# Nanobody design against a Flavobacteriales DUF2283 domain-containing protein

Target sequence: MKKKSLVLKLSDNSEVGYLYLPNHPGIGVKGASVKQLPIQKLIKGYKGADIYFDFNDKDELIGIEVLD

Starting nanobody (both chains numbered sequentially, not by an antibody scheme): QVQLQESGGGLVQAGGSLRLSCAASGGTSSINSMGWFRQAPGKEREFVAASSWVLGETYYADSVRGRFTISRDNAKNTVYLEMNSLKPEDTAVYYCAASRRLSIILSDESLYSFWGQGTQVTVSS

This is the structural model for those sequences.
């Protein structure tokens, strides 16, 4: 079975978005994300929008959240 | 400014039920998730349950799973905590919290920007 396509969910006011990467098992799959890191933990001295990264239990990135 | 108002706390016998409510008012268009935390005397505040409605996800602490249910009013800006099979260990001040975040999988308090004043739940044996 092929992985799902890239999917973007936006909050009602479009100020926050969540990007499901293609290897995400899909909406409603329990336990898909087990670790979340802010971009500041990955890039020292980062300047820009707030970004958070969701990882599965194999340390693969499966989702990205951006706040405008 | 967003304001959160808890209600529904009180005294209940062990094995009983309570329903807590949290109504959000003010600039609520930025709220995308809400949760419940609790703090017993002499203990650190701990996560109870949370709902992220844009992503359609709910989360529970292991200590309450199967006994507590978080839900949201379809009209928005109000979440509930249905507490069943209450134990004396559930005695605490319960706090409602709200977040701009869509993904709240780690139950981290730092994800929540707005907090209520708390409501007391006391479970007697």
């Amino acid at each position: 079975m092929k992985k799902k396509s890239l999917v973007l969910k936006l909050s009602d006011n479009s100020e926050v978005g969540y990007l499901y990467l293609p290897n995400h098992p899909g909406i409603g799959v329990k336990g898909a994300s087990v670790k979340q890191l802010p971009i500041q933990k990955l890039i020292k001295g980062y300047k820009g929008a707030d970004i958070y990264f969701d990882f599965n239990d194999k340390d693969e990135l499966i989702g990205i959240e951006v706040l405008d | 400014q967003v304001q959160l108002q808890e209600s529904g706390g009180g005294l209940v016998q062990a094995g009983g039920s309570l329903r807590l409510s949290c109504a959000a008012s003010g600039g609520t268009s930025s709220i995308n998730s809400m949760g419940w935390f609790r703090q017993a005397p002499g203990k650190e505040r701990e996560f109870v349950a949370a709902s992220s409605w844009v992503l359609g996800e709910t989360y529970y602490a292991d200590s309450v799973r199967g006994r507590f249910t978080i839900s949201r009013d379809n009209a928005k800006n109000t979440v509930y905590l249905e507490m069943n099979s209450l134990k004396p260990e559930d005695t605490a001040v319960y706090y409602c919290a709200a977040s701009r975040r869509l993904s709240i999988i780690l139950s981290d308090e730092s994800l929540y920007s707005f907090w209520g004043q708390g409501t007391q739940v006391t479970v007697s044996s």

All structures and effects on binding described here were computed, and none has been tested by experiment.

## CDR contacts along the target's strands and loops

The first mutant combined Ser30Asp, Val54Glu and Leu106Asn, and its predicted affinity decreased. The original residues had only grazed the target. Now Asp30 in CDR1 lay near target Glu15, and Glu54 in CDR2 near target Asp12, while Asn106 in CDR3 made no lasting contact. Repulsion between like charges probably outweighed the contacts gained by binder Arg100 and Leu102. The starting nanobody remained the template, the best design so far and the basis for the next mutant.

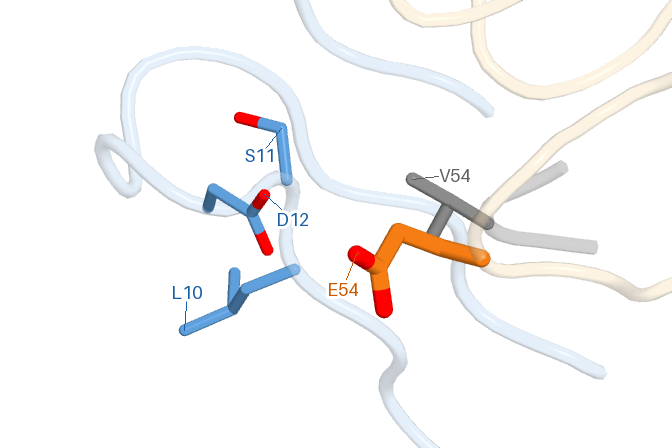
Val54Glu beside target Leu10, Ser11 and Asp12, with the old side chain in gray, the new one in orange and target residues in blue. The close-ups each come from a single predicted structure, whose polar contacts are dashed; the description keeps to bonds found in a majority of the models.

Arg100Leu and Ser103Thr, both in CDR3, brought a large decrease in predicted affinity. Arg100 had rested against target Leu67, whereas Leu100 only brushed target Val16. Ser103 had hydrogen-bonded to target Gln36 and Asp54. Thr103 kept the bond to Gln36 but exchanged Asp54 for Glu65, perhaps because its extra methyl group reoriented the hydroxyl. Binder Ser29 also lost its backbone hydrogen bond to target Asn13. Either substitution could have been responsible, and neither was kept.

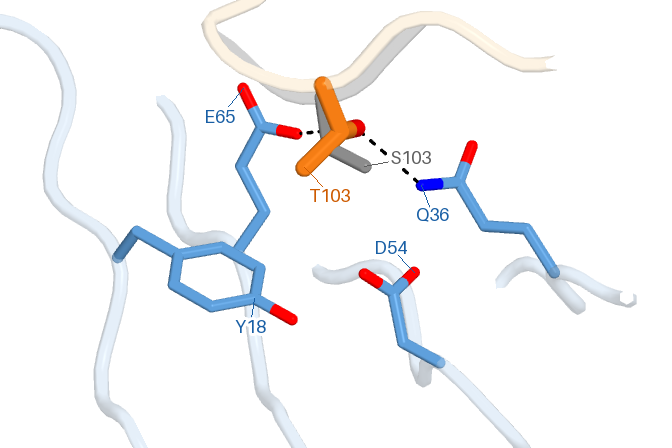
Ser103Thr among target Tyr18, Gln36, Asp54 and Glu65.

With Val54Ile and Glu57Ile in CDR2, predicted affinity increased. Val54 had barely reached target Lys9, Leu10 and Ser11, but the larger Ile54 settled against Ser11. Glu57 had lacked a steady partner, and Ile57 lay against the target loop at Gly28 and Lys30. Binder Leu102 also gained contact with target Ser11, while Ile105 lost touch with target Ser33. Added nonpolar contact plausibly explained the gain, though the shares of the two isoleucines could not be separated. This mutant became the template.

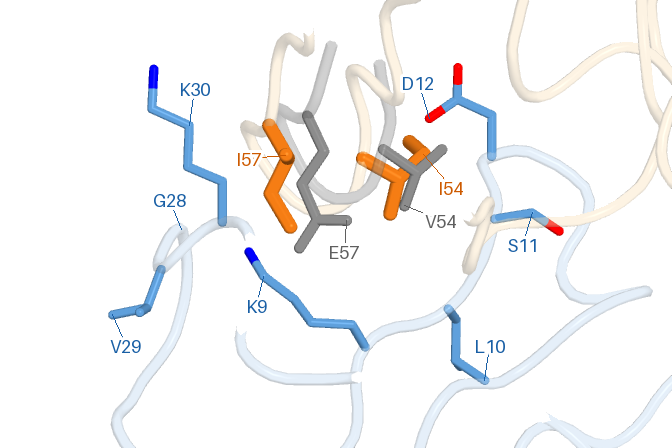
Val54Ile and Glu57Ile with the target segments Lys9 to Asp12 and Gly28 to Lys30.

Ser30Asn, Leu55Trp and Arg101Asn together decreased predicted affinity sharply. No reliable binding pose emerged, so only the old contacts could be read. Ser30 had been peripheral, but Leu55 had nestled against target Lys9, Tyr18 and Tyr20, where tryptophan may have been too bulky. Arg101 had formed a salt bridge with target Glu65 and a hydrogen bond to Gln36, while lying along Tyr52 and Leu67. A short, neutral asparagine would be unlikely to do all of this. The template was unchanged.

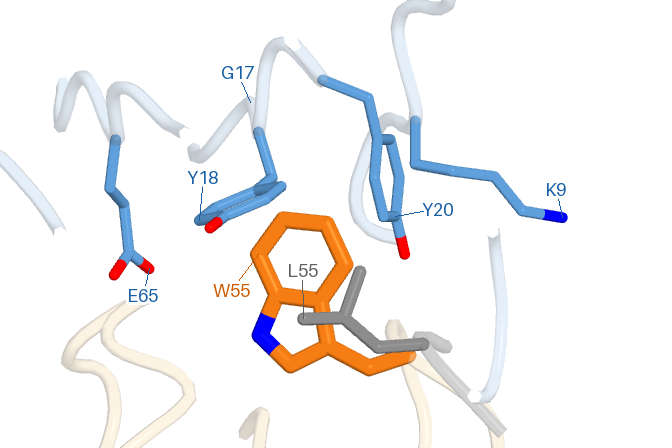
Leu55Trp overlaid on the template's pose, near target Lys9, Tyr18, Tyr20 and Glu65.

## The rim of the interface

The mutant carrying Gly56Glu, Ile105Pro and Tyr112Phe showed increased predicted affinity. In CDR2, Gly56 had only skimmed target Gly28, and Glu56 supplied a side chain that leaned on target Ile27. In CDR3, Ile105 had contacted target Lys35 and Gln36, whereas Pro105 sat against Ser33 and Gln36 and may have stiffened the loop. Neither aromatic residue at 112 engaged the target. Framework Lys76 regained a salt bridge to target Asp12 seen in the starting design, although Ile54 slipped off target Ser11. No one substitution could be credited, and all three entered the template.

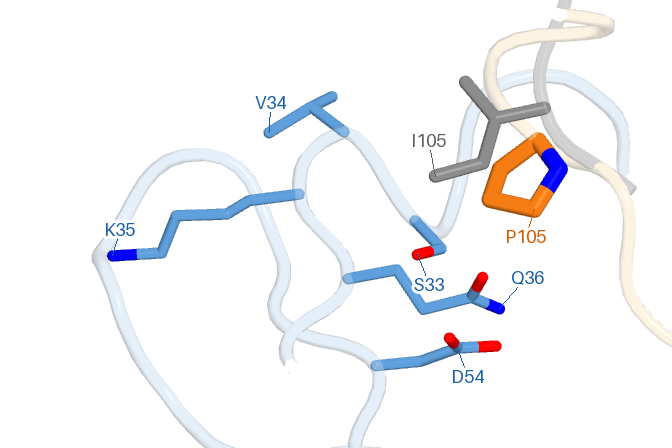
Ile105Pro beside target Ser33, Val34, Lys35, Gln36 and Asp54.

Predicted affinity was essentially unchanged by Ser29Ala and Ser107Gly. The backbone of Ser29 in CDR1 had hydrogen-bonded to target Asn13, which Ala29 touched only lightly. Position 107 in CDR3 stayed clear of the target with either residue. The result suggested that neither serine contributed much, and the template was retained.

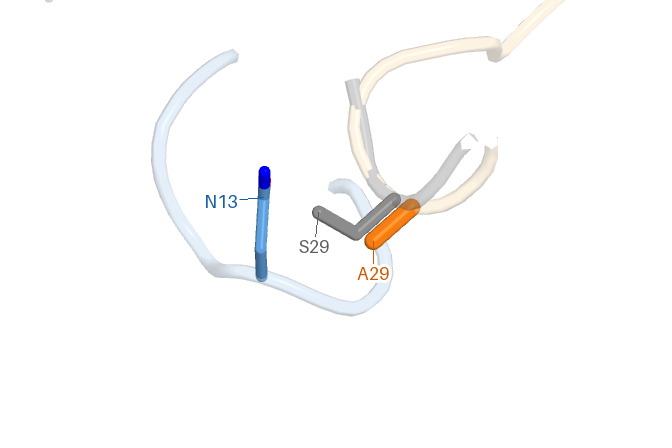
Ser29Ala next to target Asn13.

When Ser29Ala was combined with Ser33Thr and Leu111Gln instead, predicted affinity increased. This time Ala29 preserved the bond to target Asn13, which, being made by the backbone, needed no serine hydroxyl. Binder position 33 had no steady target contact before or after, and Gln111, like Leu111, just grazed target Gln36. Ile54 returned to target Ser11, while Ser103 lost its side-chain hydrogen bond to Gln36. These contacts did not clearly explain the gain. All three substitutions were carried into the new template.

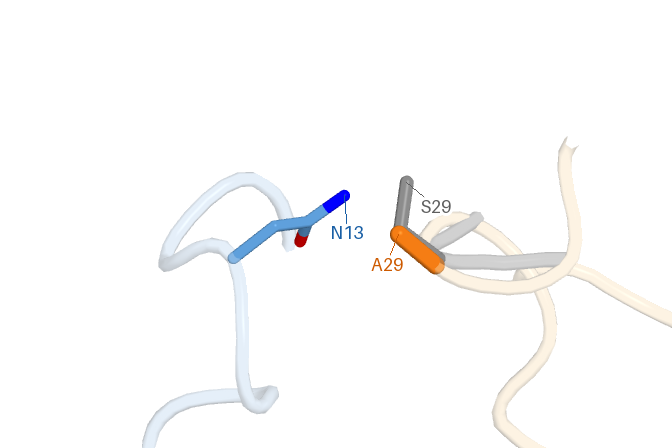
Ser29Ala and the neighboring target residue Asn13.

## CDR3 around target Glu65

A large decrease in predicted affinity followed Arg101Phe and Leu106Pro. Phe101 covered the same target residues as the arginine, Tyr52, Glu65 and Leu67, but could form neither the salt bridge to Glu65 nor the hydrogen bond to Gln36. Pro106 gave up the faint contact of Leu106 with target Val34. Loss of the arginine's polar interactions was the likelier cause, although proline could also have strained the loop. The mutant was discarded.

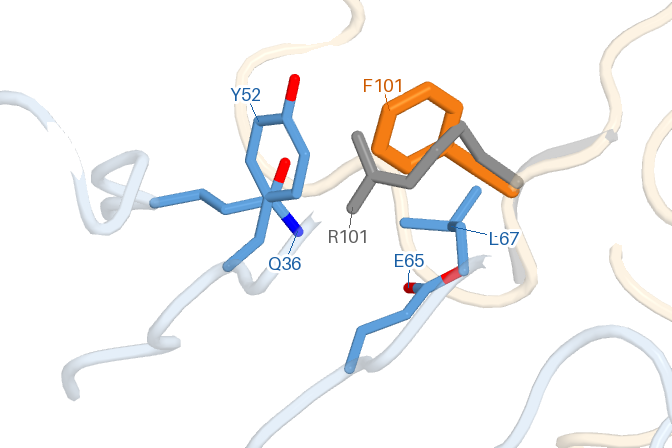
Arg101Phe with target Gln36, Tyr52, Glu65 and Leu67.

Ile54Val, Arg101Gly and Leu102Phe also decreased predicted affinity greatly, and the complex could not be modeled with confidence. Valine shortened a side chain that had contacted target Lys9 and Ser11, and glycine removed the arginine side chain altogether. Leu102 had fitted against target Val16 and Gly17, with its backbone hydrogen-bonded to Glu65. Changing two adjacent CDR3 contact residues probably mattered more than restoring the original valine. None of the three was adopted.

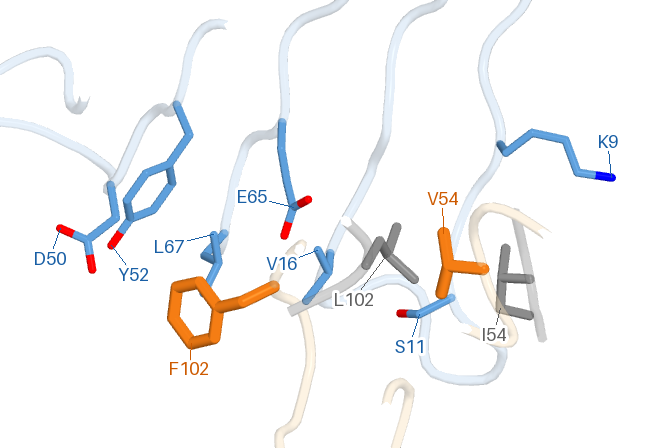
Leu102Phe and Ile54Val overlaid on the template's pose, with target Lys9, Ser11, Val16, Tyr52, Glu65 and Leu67.

For Arg101Met, Ser103Thr and Pro105Asn, predicted affinity fell far below the template's. Methionine preserved the arginine's contact with target Tyr52, Glu65 and Leu67, but not its salt bridge or hydrogen bond. As with phenylalanine, covering this surface appeared insufficient. Thr103 again lacked the serine's bond to target Asp54, and Asn105 scarcely reached target Gln36, where proline had sat against both Ser33 and Gln36. New contacts from binder Leu55, Leu102 and Gln111 did not compensate, and the template stood.

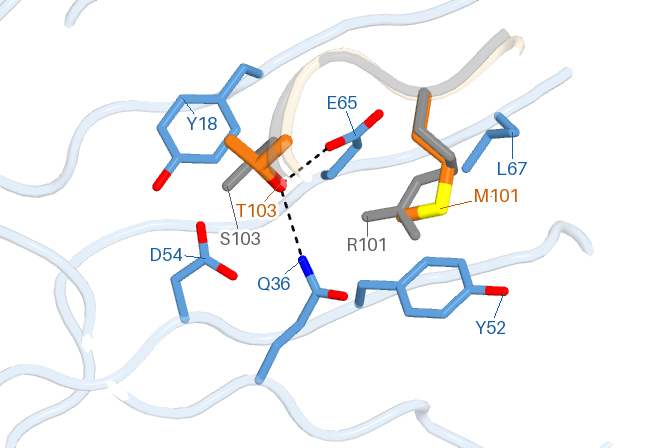
Arg101Met and Ser103Thr among target Tyr18, Gln36, Tyr52, Asp54, Glu65 and Leu67.

The combination of Ala29Glu, Thr58Leu and Leu102Phe decreased predicted affinity steeply. Phe102 kept the backbone bond to target Glu65 and spread beyond Val16 and Gly17 to Leu10, Ser11 and Tyr18. Meanwhile, Ile54 lost contact with target Ser11 and Pro105 with target Ser33, so the larger ring may have displaced other parts of the binder. Glu29 touched target Asn13 without the backbone bond and brought negative charge toward an acidic loop. Leu58, like Thr58, hardly met target Lys30. The mutant was set aside, a reminder that a side chain can touch more of the target without improving the design.

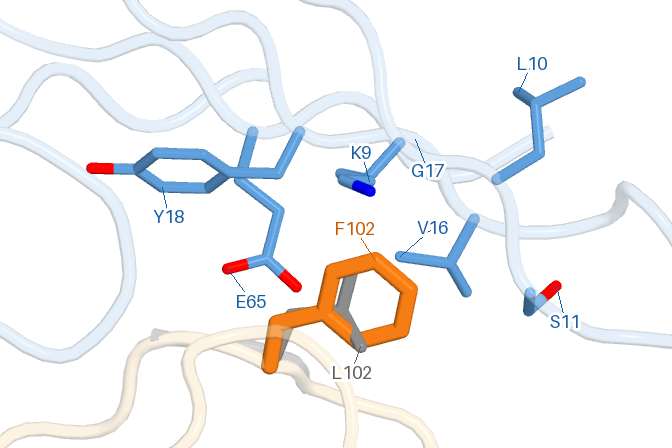
Leu102Phe with target Lys9, Leu10, Ser11, Val16, Gly17, Tyr18 and Glu65.

Predicted affinity decreased greatly with Ile54Glu and Leu102Ser, which yielded no dependable pose. Both replaced a nonpolar contact residue with a polar one. Serine was probably too small to cover target Val16 and Gly17 as leucine had, and glutamate at 54 had already been seen close to the like charge of target Asp12. The template kept Ile54 and Leu102.

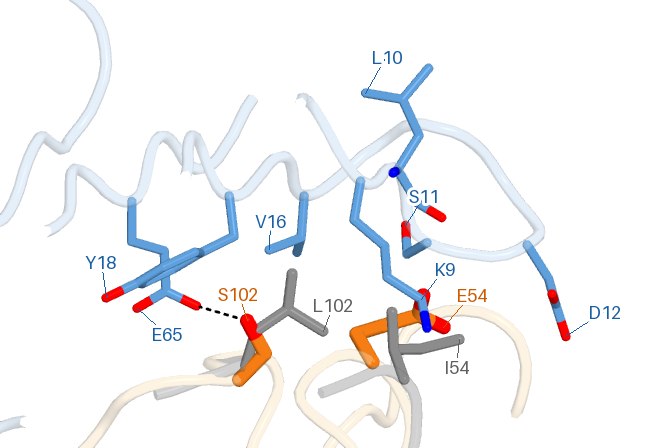
Ile54Glu and Leu102Ser near target Lys9, Ser11, Asp12, Val16, Tyr18 and Glu65.

Leu55Trp, Arg101Gln and Pro105Asp produced a large decrease in predicted affinity, again leaving the binder's placement uncertain. Leu55 had lain against target Tyr18 and Tyr20 and shared a backbone hydrogen bond with Gly28. Glutamine could not replace the positive charge facing target Glu65, and aspartate removed the proline ring from target Ser33 and Gln36. Because both Trp55 mutants also lacked Arg101, the effect of tryptophan itself remained unknown. These substitutions were dropped.

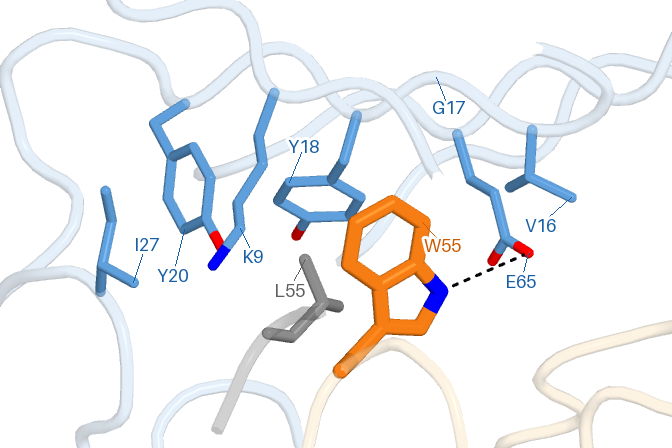
Leu55Trp beside target Lys9, Val16, Gly17, Tyr18, Tyr20, Ile27 and Glu65.

## The CDR2 edge and its CDR3 neighbors

With Glu56Ser, Ile57Met and Arg101Tyr, predicted affinity decreased markedly. Ser56 lost the glutamate's contact with target Ile27, while Met57 extended the isoleucine's contact from target Gly28 to Val29 and Lys30. Tyr101 occupied the arginine's site and hydrogen-bonded to target Tyr52, but formed no salt bridge to Glu65 or bond to Gln36. A neutral hydrogen bond seemed a poor exchange for the charge pair. Any benefit of Met57 was obscured, and the template did not change.

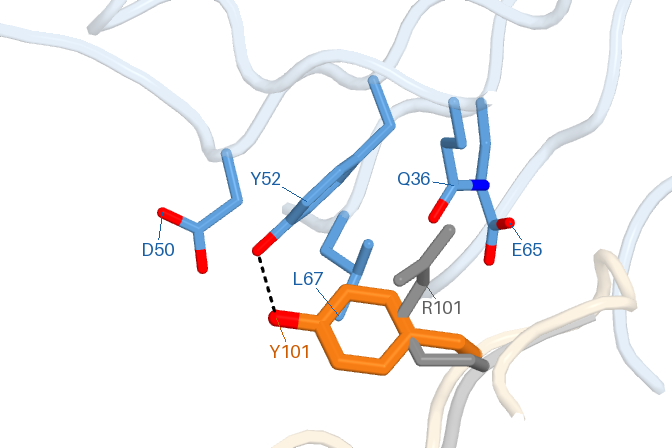
Arg101Tyr among target Gln36, Asp50, Tyr52, Glu65 and Leu67.

The Ser30Arg, Ile54Leu and Glu56Tyr mutant had greatly decreased predicted affinity. Arg30, like the serine, only brushed target Asn13. Leu54 contacted target Lys9 and Leu10 instead of Lys9 and Ser11, and Tyr56 merely skimmed target Ile27 and Gly28, losing the glutamate's closer fit to Ile27. CDR2 may therefore have been sensitive to side-chain shape, though these modest shifts did not fully account for so large a drop. The mutant was not carried forward.

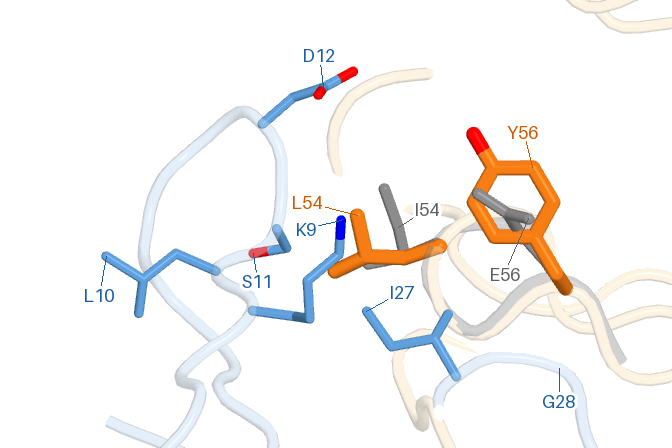
Ile54Leu and Glu56Tyr with target Lys9, Leu10, Ser11, Asp12, Ile27 and Gly28.

Ile54Met, Arg101Tyr and Ser103Thr led to a large decrease in predicted affinity, with no trustworthy model of the complex. In earlier mutants, Tyr101 had forfeited the salt bridge to target Glu65, and Thr103 the hydrogen bond to target Asp54. Both losses may have recurred here, while a flexible methionine replaced the branched isoleucine beside target Lys9 and Ser11. The template was kept.

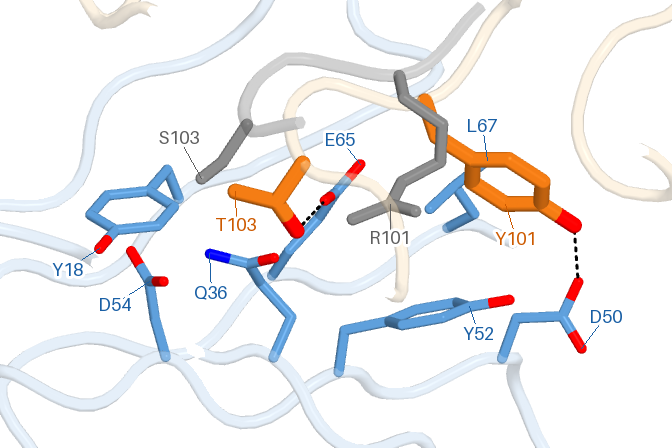
Ser103Thr and Arg101Tyr near target Tyr18, Gln36, Tyr52, Asp54, Glu65 and Leu67.

## The complete interface

The best design overall carried Ser29Ala, Ser33Thr, Val54Ile, Gly56Glu, Glu57Ile, Ile105Pro, Leu111Gln and Tyr112Phe. Its predicted affinity was greatly increased over the start, and its interface was modeled with confidence.

Final sequence: QVQLQESGGGLVQAGGSLRLSCAASGGTASINTMGWFRQAPGKEREFVAASSWILEITYYADSVRGRFTISRDNAKNTVYLEMNSLKPEDTAVYYCAASRRLSIPLSDESQFSFWGQGTQVTVSS

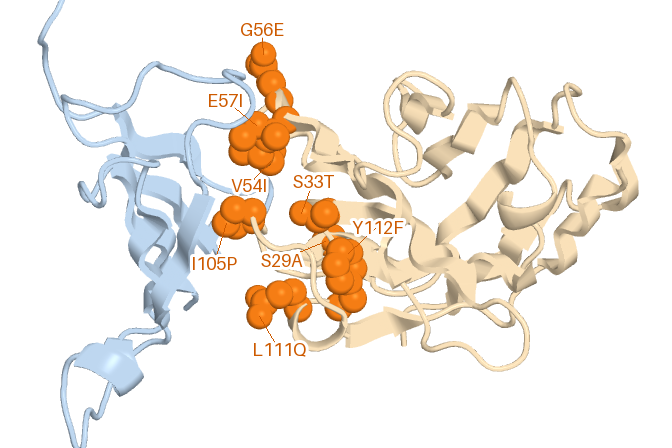
The whole final complex, with the target in pale blue, the binder in pale orange and side chains that differ from the start as orange spheres.

## What the target wants from a binder

The predictions favored keeping CDR3 residues 101 to 103 intact, although no substitution was tested alone. Position 101 called for arginine, whose long side chain lay along target Tyr52 and Leu67 while its charged tip engaged Glu65 and Gln36. Every mutant that replaced it had much lower predicted affinity. Position 102 suited a medium-sized nonpolar leucine against target Val16 and Gly17, and 103 a small serine that could hydrogen-bond to target Asp54. The backbones of both bonded to target Glu65.

Around this core, the models favored close side-chain fit: Ile54 against target Lys9 and Ser11, Leu55 against Tyr18 and Tyr20, Glu56 against Ile27, and Ile57 against Gly28. Binder Pro105 suited target Ser33 and Gln36. At the edge, the backbone of binder residue 29 bonded to target Asn13, and framework Lys76 paired with target Asp12.

The predictions argued against a neutral residue at 101, phenylalanine or serine at 102, and threonine at 103. They also disfavored acidic side chains at 29, 30 and 54, near the target stretch that carries Asp12 and Glu15.